Q: The target is a putative anti-sigma regulatory factor, a serine/threonine protein kinase from Thermomonosporaceae.

Target sequence: MSWIPLGARTVPADPACVRPVRRWLAGLLAGRSPCVREITDDAVLLLSETLTNAVRYGSGPTVTCSVALLPDALHIEVTNRAGATLPHFVHDADAEHGRGLPILDALARAWGYRVLLQDHLSVWCEIETGRGR

Starting nanobody, numbered sequentially: QVKLEESGGGLVQAGRSLRLSCAASEHILSLHLMGWFRQAPGKERESVAVINIVADIPSYADSVKGRFTISRDNAKKTLYLQMNSLKPEDTAVYYCAANRLPPGDFDSWGQGTQVTVSS

Structure prediction before any mutation:
Amino acid sequence: MSWIPLGARTVPADPACVRPVRRWLAGLLAGRSPCVREITDDAVLLLSETLTNAVRYGSGPTVTCSVALLPDALHIEVTNRAGATLPHFVHDADAEHGRGLPILDALARAWGYRVLLQDHLSVWCEIETGRGR
Amino acid sequence: QVKLEESGGGLVQAGRSLRLSCAASEHILSLHLMGWFRQAPGKERESVAVINIVADIPSYADSVKGRFTISRDNAKKTLYLQMNSLKPEDTAVYYCAANRLPPGDFDSWGQGTQVTVSS
């Protein structure tokens, strides 16, 4: 099996939209296999924190969440316009604290970001759906 | 690896339009990103337009925004670049590219198609 898209959703860049997105993701995963359903709470938490961070540090009127299945993981991606400063977790070049969101390091098997054209920033993460770590 | 093949390039007068096509060997929905790049003589290859397939979010270089449109036909496994209001500075070899799976960079490339815009 390869990459299988599950869905995408665009919402206003507003903290009030985090709860509806959490419900959307939970619903999206509810019809999937047991190994996907087992990680739903972690996936919802990761998406919630990533989305909240994008709203806080980004610019532009909207944020898009997209979700796909890999053979052994769930891929979650949040895309919006980057703000005047990059999100704290994207870069820690000074000696200040800020090693990225602790939740990404704790729950994701891998995560990263990509700067796209027109200053779009995409932050993605993967959560294993099969065996634990 | 995805095989990509461009077509639709040619010689065109400034102000006119061209449509580039990119045939893919796999369903486009199985890909993370697709895009169009170009390379003019003596210059480095640059991004022109990129689309996140699942999110359905296109993005464009500032030099082409408002003039170029990326689109696709999933049934035909084809990516398009509609290029309107062409300028001599758009003259380049245009490449189709894909990123199969995140993370990573564009890892599949076509051989390119020449677009020449005369004044």

A: All structures and binding changes here are computed predictions, not observations.

Q: In the first trial, the binder's leucine 33 goes to phenylalanine. Can this variant out-bind the starting design?

A: No, it is predicted to fall far short. Leu33 in CDR1 rests against the target's Arg114, whereas with Phe33 the binder has no reliable placement. The larger, rigid ring may not fit.

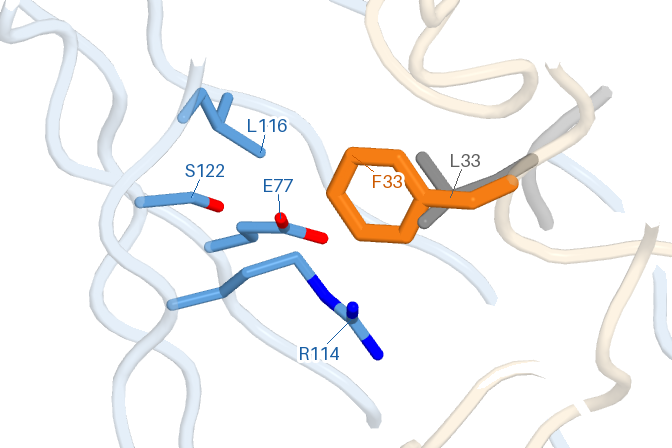
Leucine 33 to phenylalanine, with the old side chain gray, the new one orange and target residues, including Arg114 and Leu116, blue. In every panel, a dashed line is a polar contact in that particular model; the text counts only contacts that most of the models share.

Q: Would a variant with leucine 29 to serine and valine 54 to leucine outcompete the starting design?

A: Yes, by a wide predicted margin, and both swaps carry forward as the running best. Position 29 in CDR1 only grazes the target's Trp3 and Pro5 either way. In CDR2, Leu54 keeps valine's contacts with target Trp3, Pro5 and Ser66 and adds Val67 and Ala68. Elsewhere, binder Asn52 gains a hydrogen bond to target Ser122. The longer hydrophobic side chain probably fills its site better, though neither swap is tested alone.

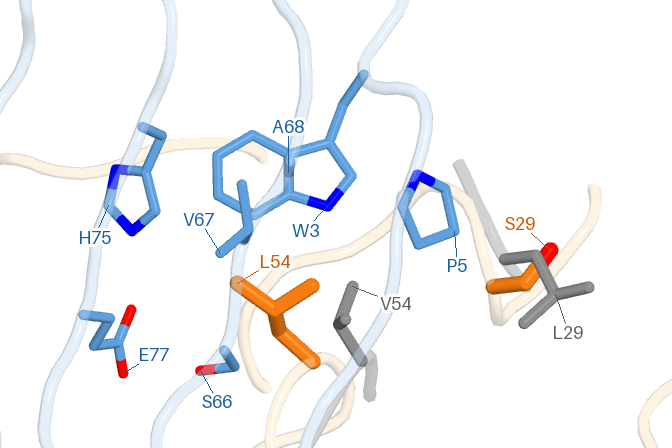
Valine 54 to leucine and leucine 29 to serine, with target Trp3, Pro5, Ser66, Val67 and Ala68.

Q: Is binding worse or better with serine 59 to asparagine?

A: Far worse, in the prediction. Ser59 in CDR2 sits against target Leu117, Gln118 and His120, and the Asn59 variant cannot be placed with confidence. The bulkier amide may crowd that stretch.

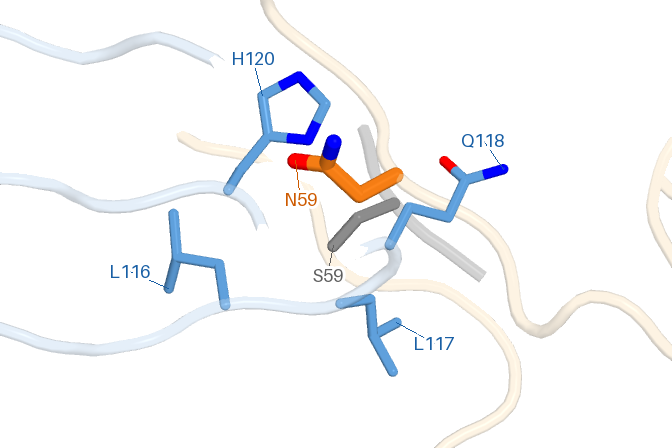
Serine 59 to asparagine, with target Leu117, Gln118 and His120.

Q: Is binding lower or higher after alanine 55 to glycine?

A: Neither; computed binding is essentially the same. Ala55 in CDR2 brushes target Thr64, Ser66 and Thr79, and Gly55 brushes Ala8, Thr64 and Ser66. The methyl group seems to contribute little. The swap is not kept.

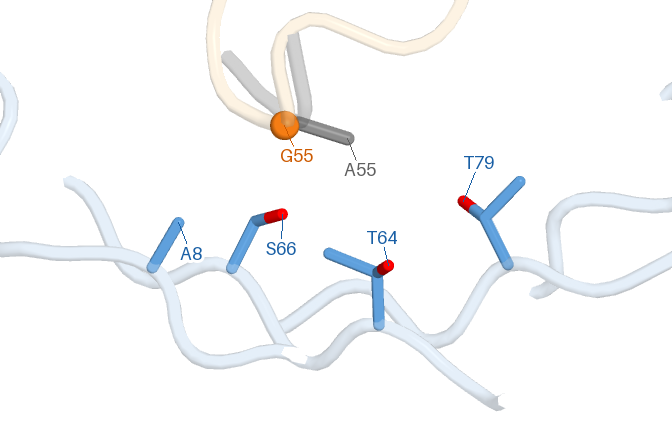
Alanine 55 to glycine, with target Ala8, Thr64, Ser66 and Thr79.

Q: Does proline 58 to lysine leave binding intact?

A: Yes, predicted binding is essentially untouched, so the running best stays. Pro58 in CDR2 skims target Gln118 and His120. Lys58 skims Asp119 and His120 without forming a salt bridge, which may be why its charge adds nothing.

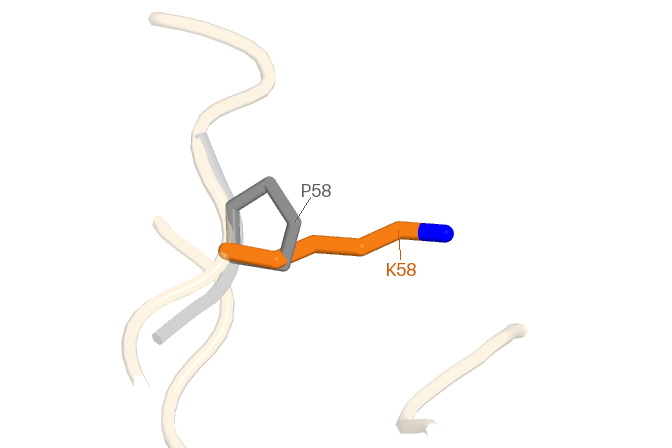
Proline 58 to lysine, with no target residue near enough to draw.

Q: Can the histidine 32 to lysine variant out-bind the running best?

A: No, it falls far short in the model. His32 in CDR1 lies against target Trp3 and Glu77 and hydrogen-bonds to the latter. Lys32 forms a salt bridge with Glu77 but gives up the packing. An opposite charge apparently cannot replace a ring against the tryptophan.

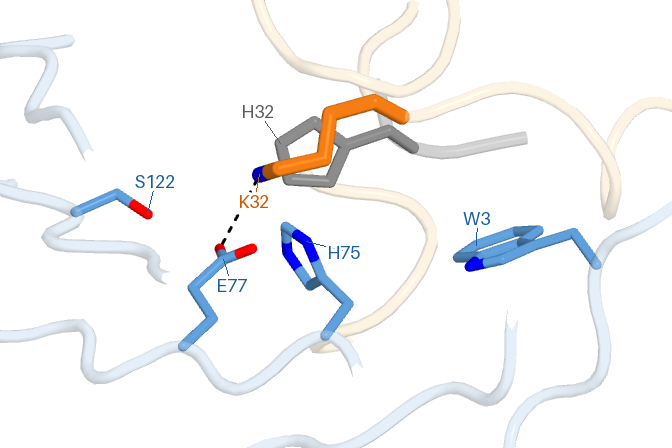
Histidine 32 to lysine, with target Trp3 and Glu77.

Q: Would a variant with valine 50 to tyrosine and serine 59 to methionine outcompete the running best?

A: No, it would be expected to lose. In CDR2, Tyr50 adds target Leu117 to valine's contact with Leu116. Met59 keeps target Leu117 and His120 and trades Gln118 for Leu116. Meanwhile, binder Leu33, Asn52 and Ile57 lose contacts, so the added bulk may displace its neighbours. Neither swap can be singled out.

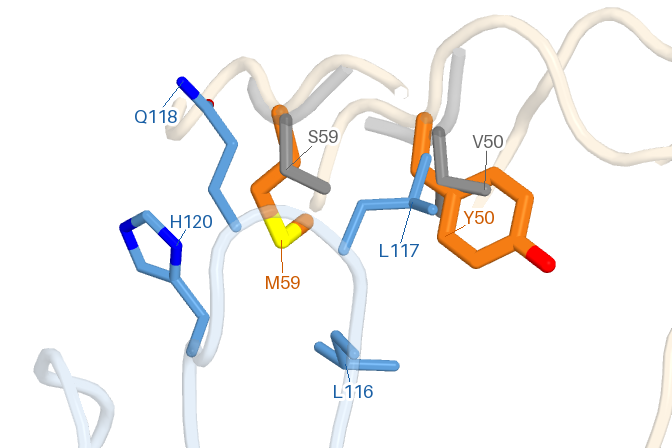
Valine 50 to tyrosine and serine 59 to methionine, with target Leu116, Leu117 and His120.

Q: Is binding worse or better with leucine 54 to tyrosine and isoleucine 57 to threonine?

A: Much worse, as modelled. Tyr54 reaches target Ala8 and hydrogen-bonds to Ser66, but leaves Val67 and Ala68. Also in CDR2, Ile57 covers target Thr64, Thr79 and His120, while the smaller, polar Thr57 holds no lasting contact. Lost hydrophobic packing at either position could be responsible.

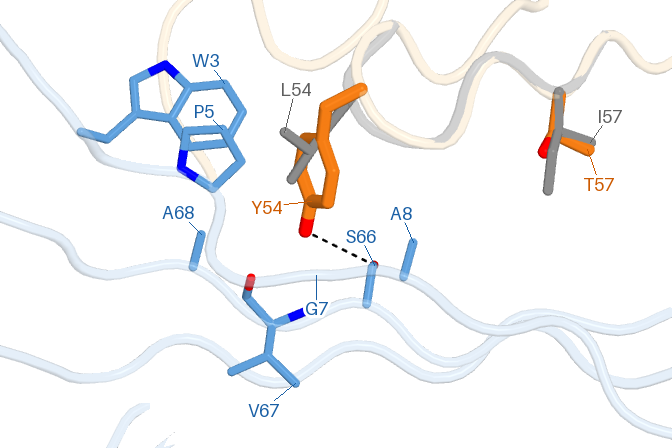
Leucine 54 to tyrosine and isoleucine 57 to threonine, with the old binder laid onto the new pose beside target Trp3, Pro5, Ala8 and Ser66.

Q: Is binding lower or higher after leucine 31 to proline?

A: Predicted binding is far lower. Leu31 in CDR1 hardly meets target Trp3, while Pro31 presses on Trp3, Leu70 and His75. However, binder His32 loses both its hydrogen bond and its packing with target Glu77. Proline restricts the backbone and may reshape the loop at its neighbour's expense.

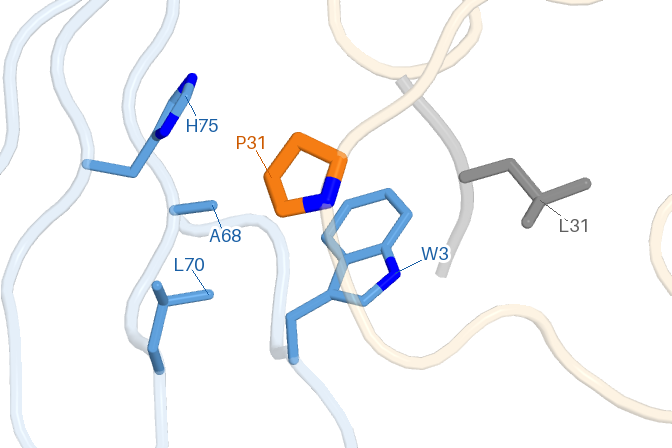
Leucine 31 to proline, with the old binder laid onto the new pose beside target Trp3, Leu70 and His75.

Q: Do histidine 32 to isoleucine and alanine 55 to serine leave binding intact?

A: No, they are predicted to impair it severely, and no dependable complex emerges. Isoleucine has neither the ring that His32 sets against target Trp3 nor a side-chain donor for Glu77. That suggests a cause, since binder Ala55 makes only light contact, but the trial does not separate the swaps.

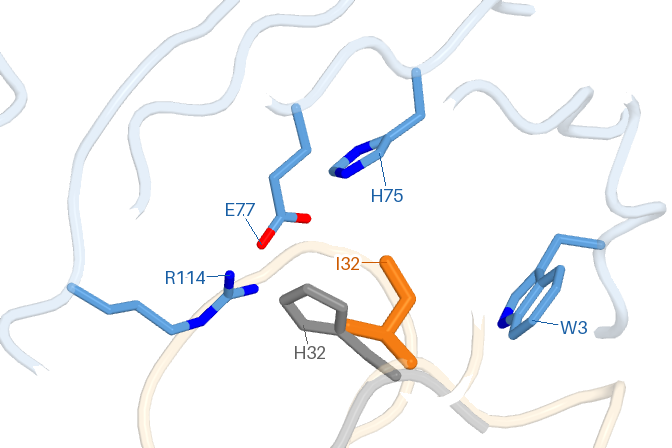
Histidine 32 to isoleucine, with target Trp3, His75 and Glu77.

Q: Can a variant with leucine 54 to phenylalanine and proline 102 to leucine out-bind the running best?

A: No, it is computed to fall far short. Leu54 fits among target Trp3, Pro5 and Ser66 to Ala68, and Pro102 in CDR3 meets target Trp3, His75 and Trp124. The variant's placement is uncertain. Either an oversized ring or a loosened CDR3 could disturb the fit around Trp3.

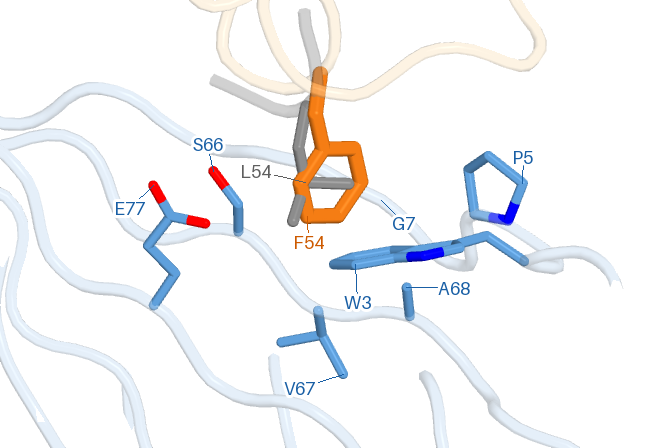
Leucine 54 to phenylalanine, with target Trp3, Pro5, Ser66 and Ala68.

Q: Would the isoleucine 57 to phenylalanine variant outcompete the running best?

A: No, the prediction has it losing. Phe57 touches the same target residues as isoleucine: Thr64, Thr79 and His120. Those contacts do not explain the drop, though losses at binder Val50, Ser59 and Leu101 suggest that the ring shifts the fit elsewhere.

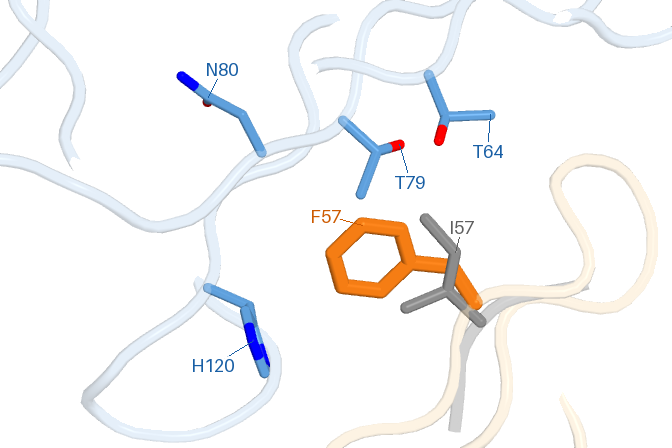
Isoleucine 57 to phenylalanine, with target Thr64, Thr79 and His120.

Q: Is binding worse or better with asparagine 99 to leucine and glycine 104 to histidine?

A: Neither; modelled binding is about unchanged, and these CDR3 swaps are not kept. Position 99 only brushes target Arg114 either way. Position 104 keeps its hydrogen bond to Arg114, which runs through the backbone and so probably depends little on the side chain.

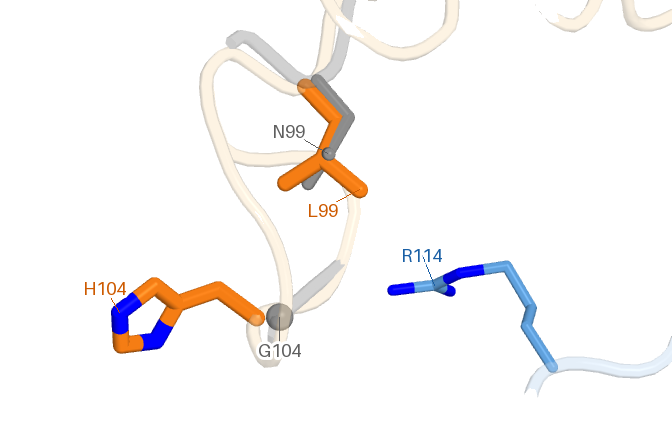
Asparagine 99 to leucine and glycine 104 to histidine, with target Arg114.

Q: Is binding lower or higher after leucine 54 to lysine?

A: Far lower, by prediction. Leucine nestles against target Trp3, Pro5 and Ala68, but the lysine variant finds no convincing placement. Burying a charge in this largely nonpolar patch is probably costly.

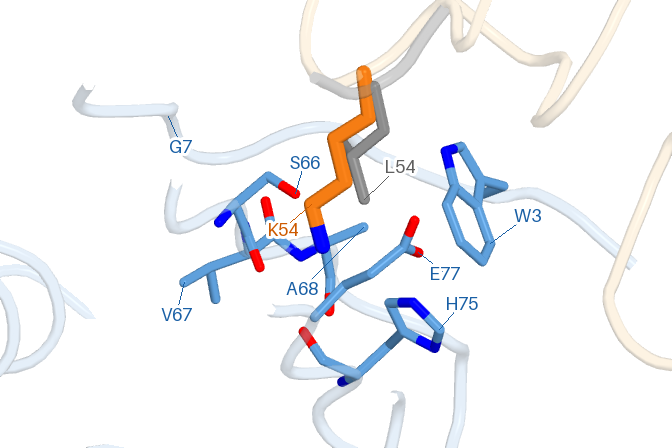
Leucine 54 to lysine, laid onto the earlier design's pose, with target Trp3, Ser66, Ala68 and Glu77.

Q: Does leucine 54 to glutamate leave binding intact?

A: No, it is expected to impair binding badly. Again, leucine's packing gives way to an uncertain complex. With both charges failing, the site appears to need a hydrophobic side chain.

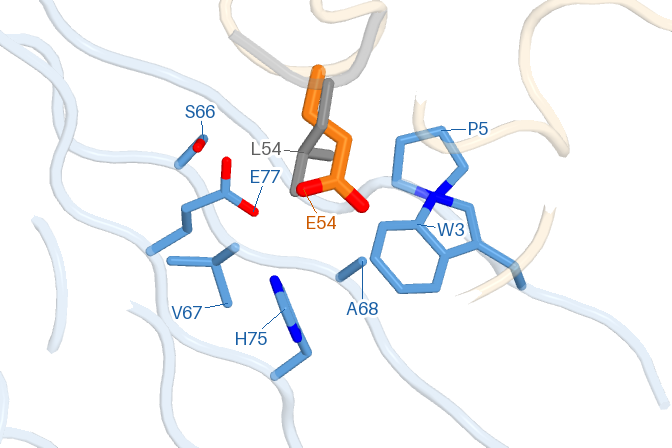
Leucine 54 to glutamate, laid onto the earlier design's pose, with target Trp3, Pro5, Ala68 and Glu77.

Q: Can a variant with serine 30 to leucine and asparagine 99 to valine out-bind the running best?

A: No, it ties in the prediction and is not kept. Ser30 in CDR1 grazes target Trp3, and Leu30 makes a backbone hydrogen bond to it. Val99 loses asparagine's faint contact with target Arg114. Packing on target Glu77 and Leu116 is lost elsewhere, so gains and losses may cancel.

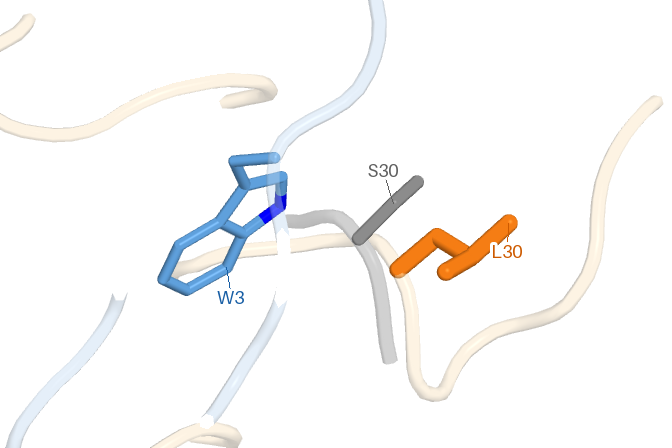
Serine 30 to leucine, with target Trp3.

Q: Would the asparagine 52 to tyrosine variant outcompete the running best?

A: No, it would be expected to lose heavily. Asn52 in CDR2 hydrogen-bonds to target Glu77 and Ser122. Tyr52 replaces those bonds with packing on Thr79, Leu116 and Ser122. This polar spot seems to suit a compact amide better than a large ring.

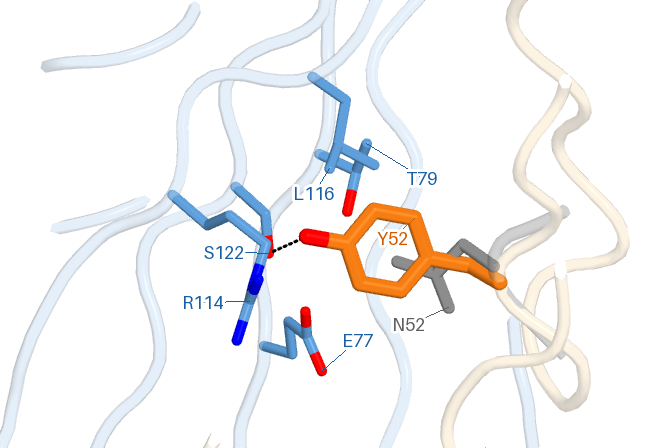
Asparagine 52 to tyrosine, with target Glu77, Thr79, Leu116 and Ser122.

Q: Is binding worse or better with histidine 32 to tyrosine?

A: Better, as predicted, and this becomes the running best. Like histidine, Tyr32 lies against target Trp3 and Glu77 and hydrogen-bonds to Glu77. Binder Ser30 gains a backbone hydrogen bond to target Trp3, while binder Asn52 loses its bond to target Ser122, among other shifts. The larger ring may fit better, though the contacts alone do not settle why.

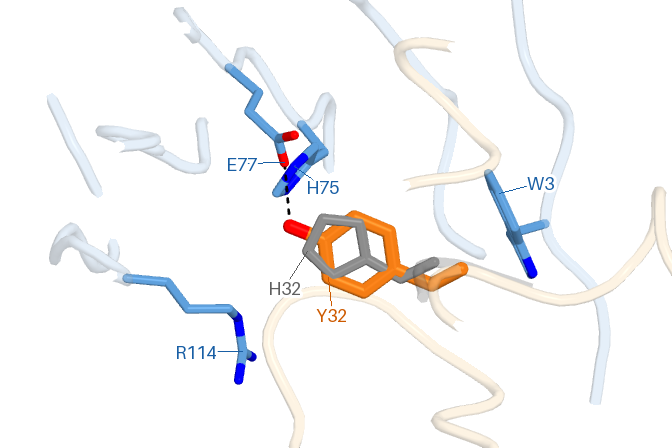
Histidine 32 to tyrosine, with target Trp3, His75 and Glu77.

Q: Which design is best overall?

A: The one combining leucine 29 to serine, histidine 32 to tyrosine and valine 54 to leucine. It is predicted to bind far better than the start, with a confidently modelled interface.

Final sequence: QVKLEESGGGLVQAGRSLRLSCAASEHISSLYLMGWFRQAPGKERESVAVINILADIPSYADSVKGRFTISRDNAKKTLYLQMNSLKPEDTAVYYCAANRLPPGDFDSWGQGTQVTVSS

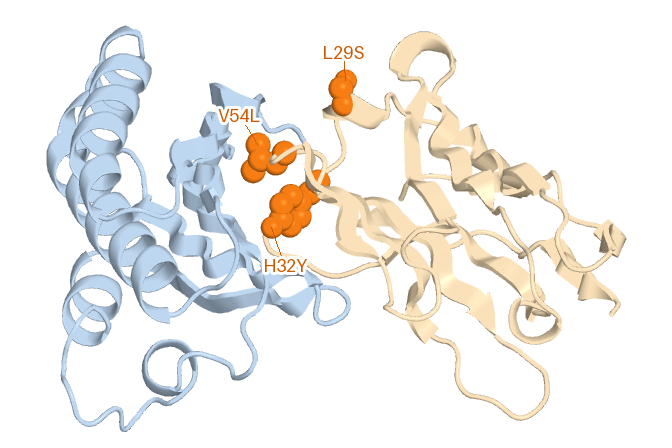
The final complex, with the target pale blue, the binder pale orange and side chains that differ from the start as orange spheres.

Q: What does this target want from a binder?

A: The predictions favor packing around the target's Trp3 together with hydrogen bonds to its Glu77. On the binder, that means a hydrogen-bonding ring at 32, with tyrosine the best tried, a compact polar asparagine at 52 and leucine at 54. They also favor isoleucine at 57, a small serine at 59 and leucine at 33. CDR3 completes the modelled interface: Leu101 and Pro102 meet target Trp3, Pro103 meets target Trp124, and Asp105 forms a salt bridge with target Arg114.

They disfavor charge at binder position 54, losing the ring at 32, proline at 31, and the larger side chains tried at 33, 52, 57 and 59. Aromatics at 54 also fare poorly, though only tested alongside other swaps. Positions 30, 55, 58, 99 and 104 tolerate some change without predicted gain. New contacts seem to offer little when they cost the existing packing on Trp3 or the bonds to Glu77.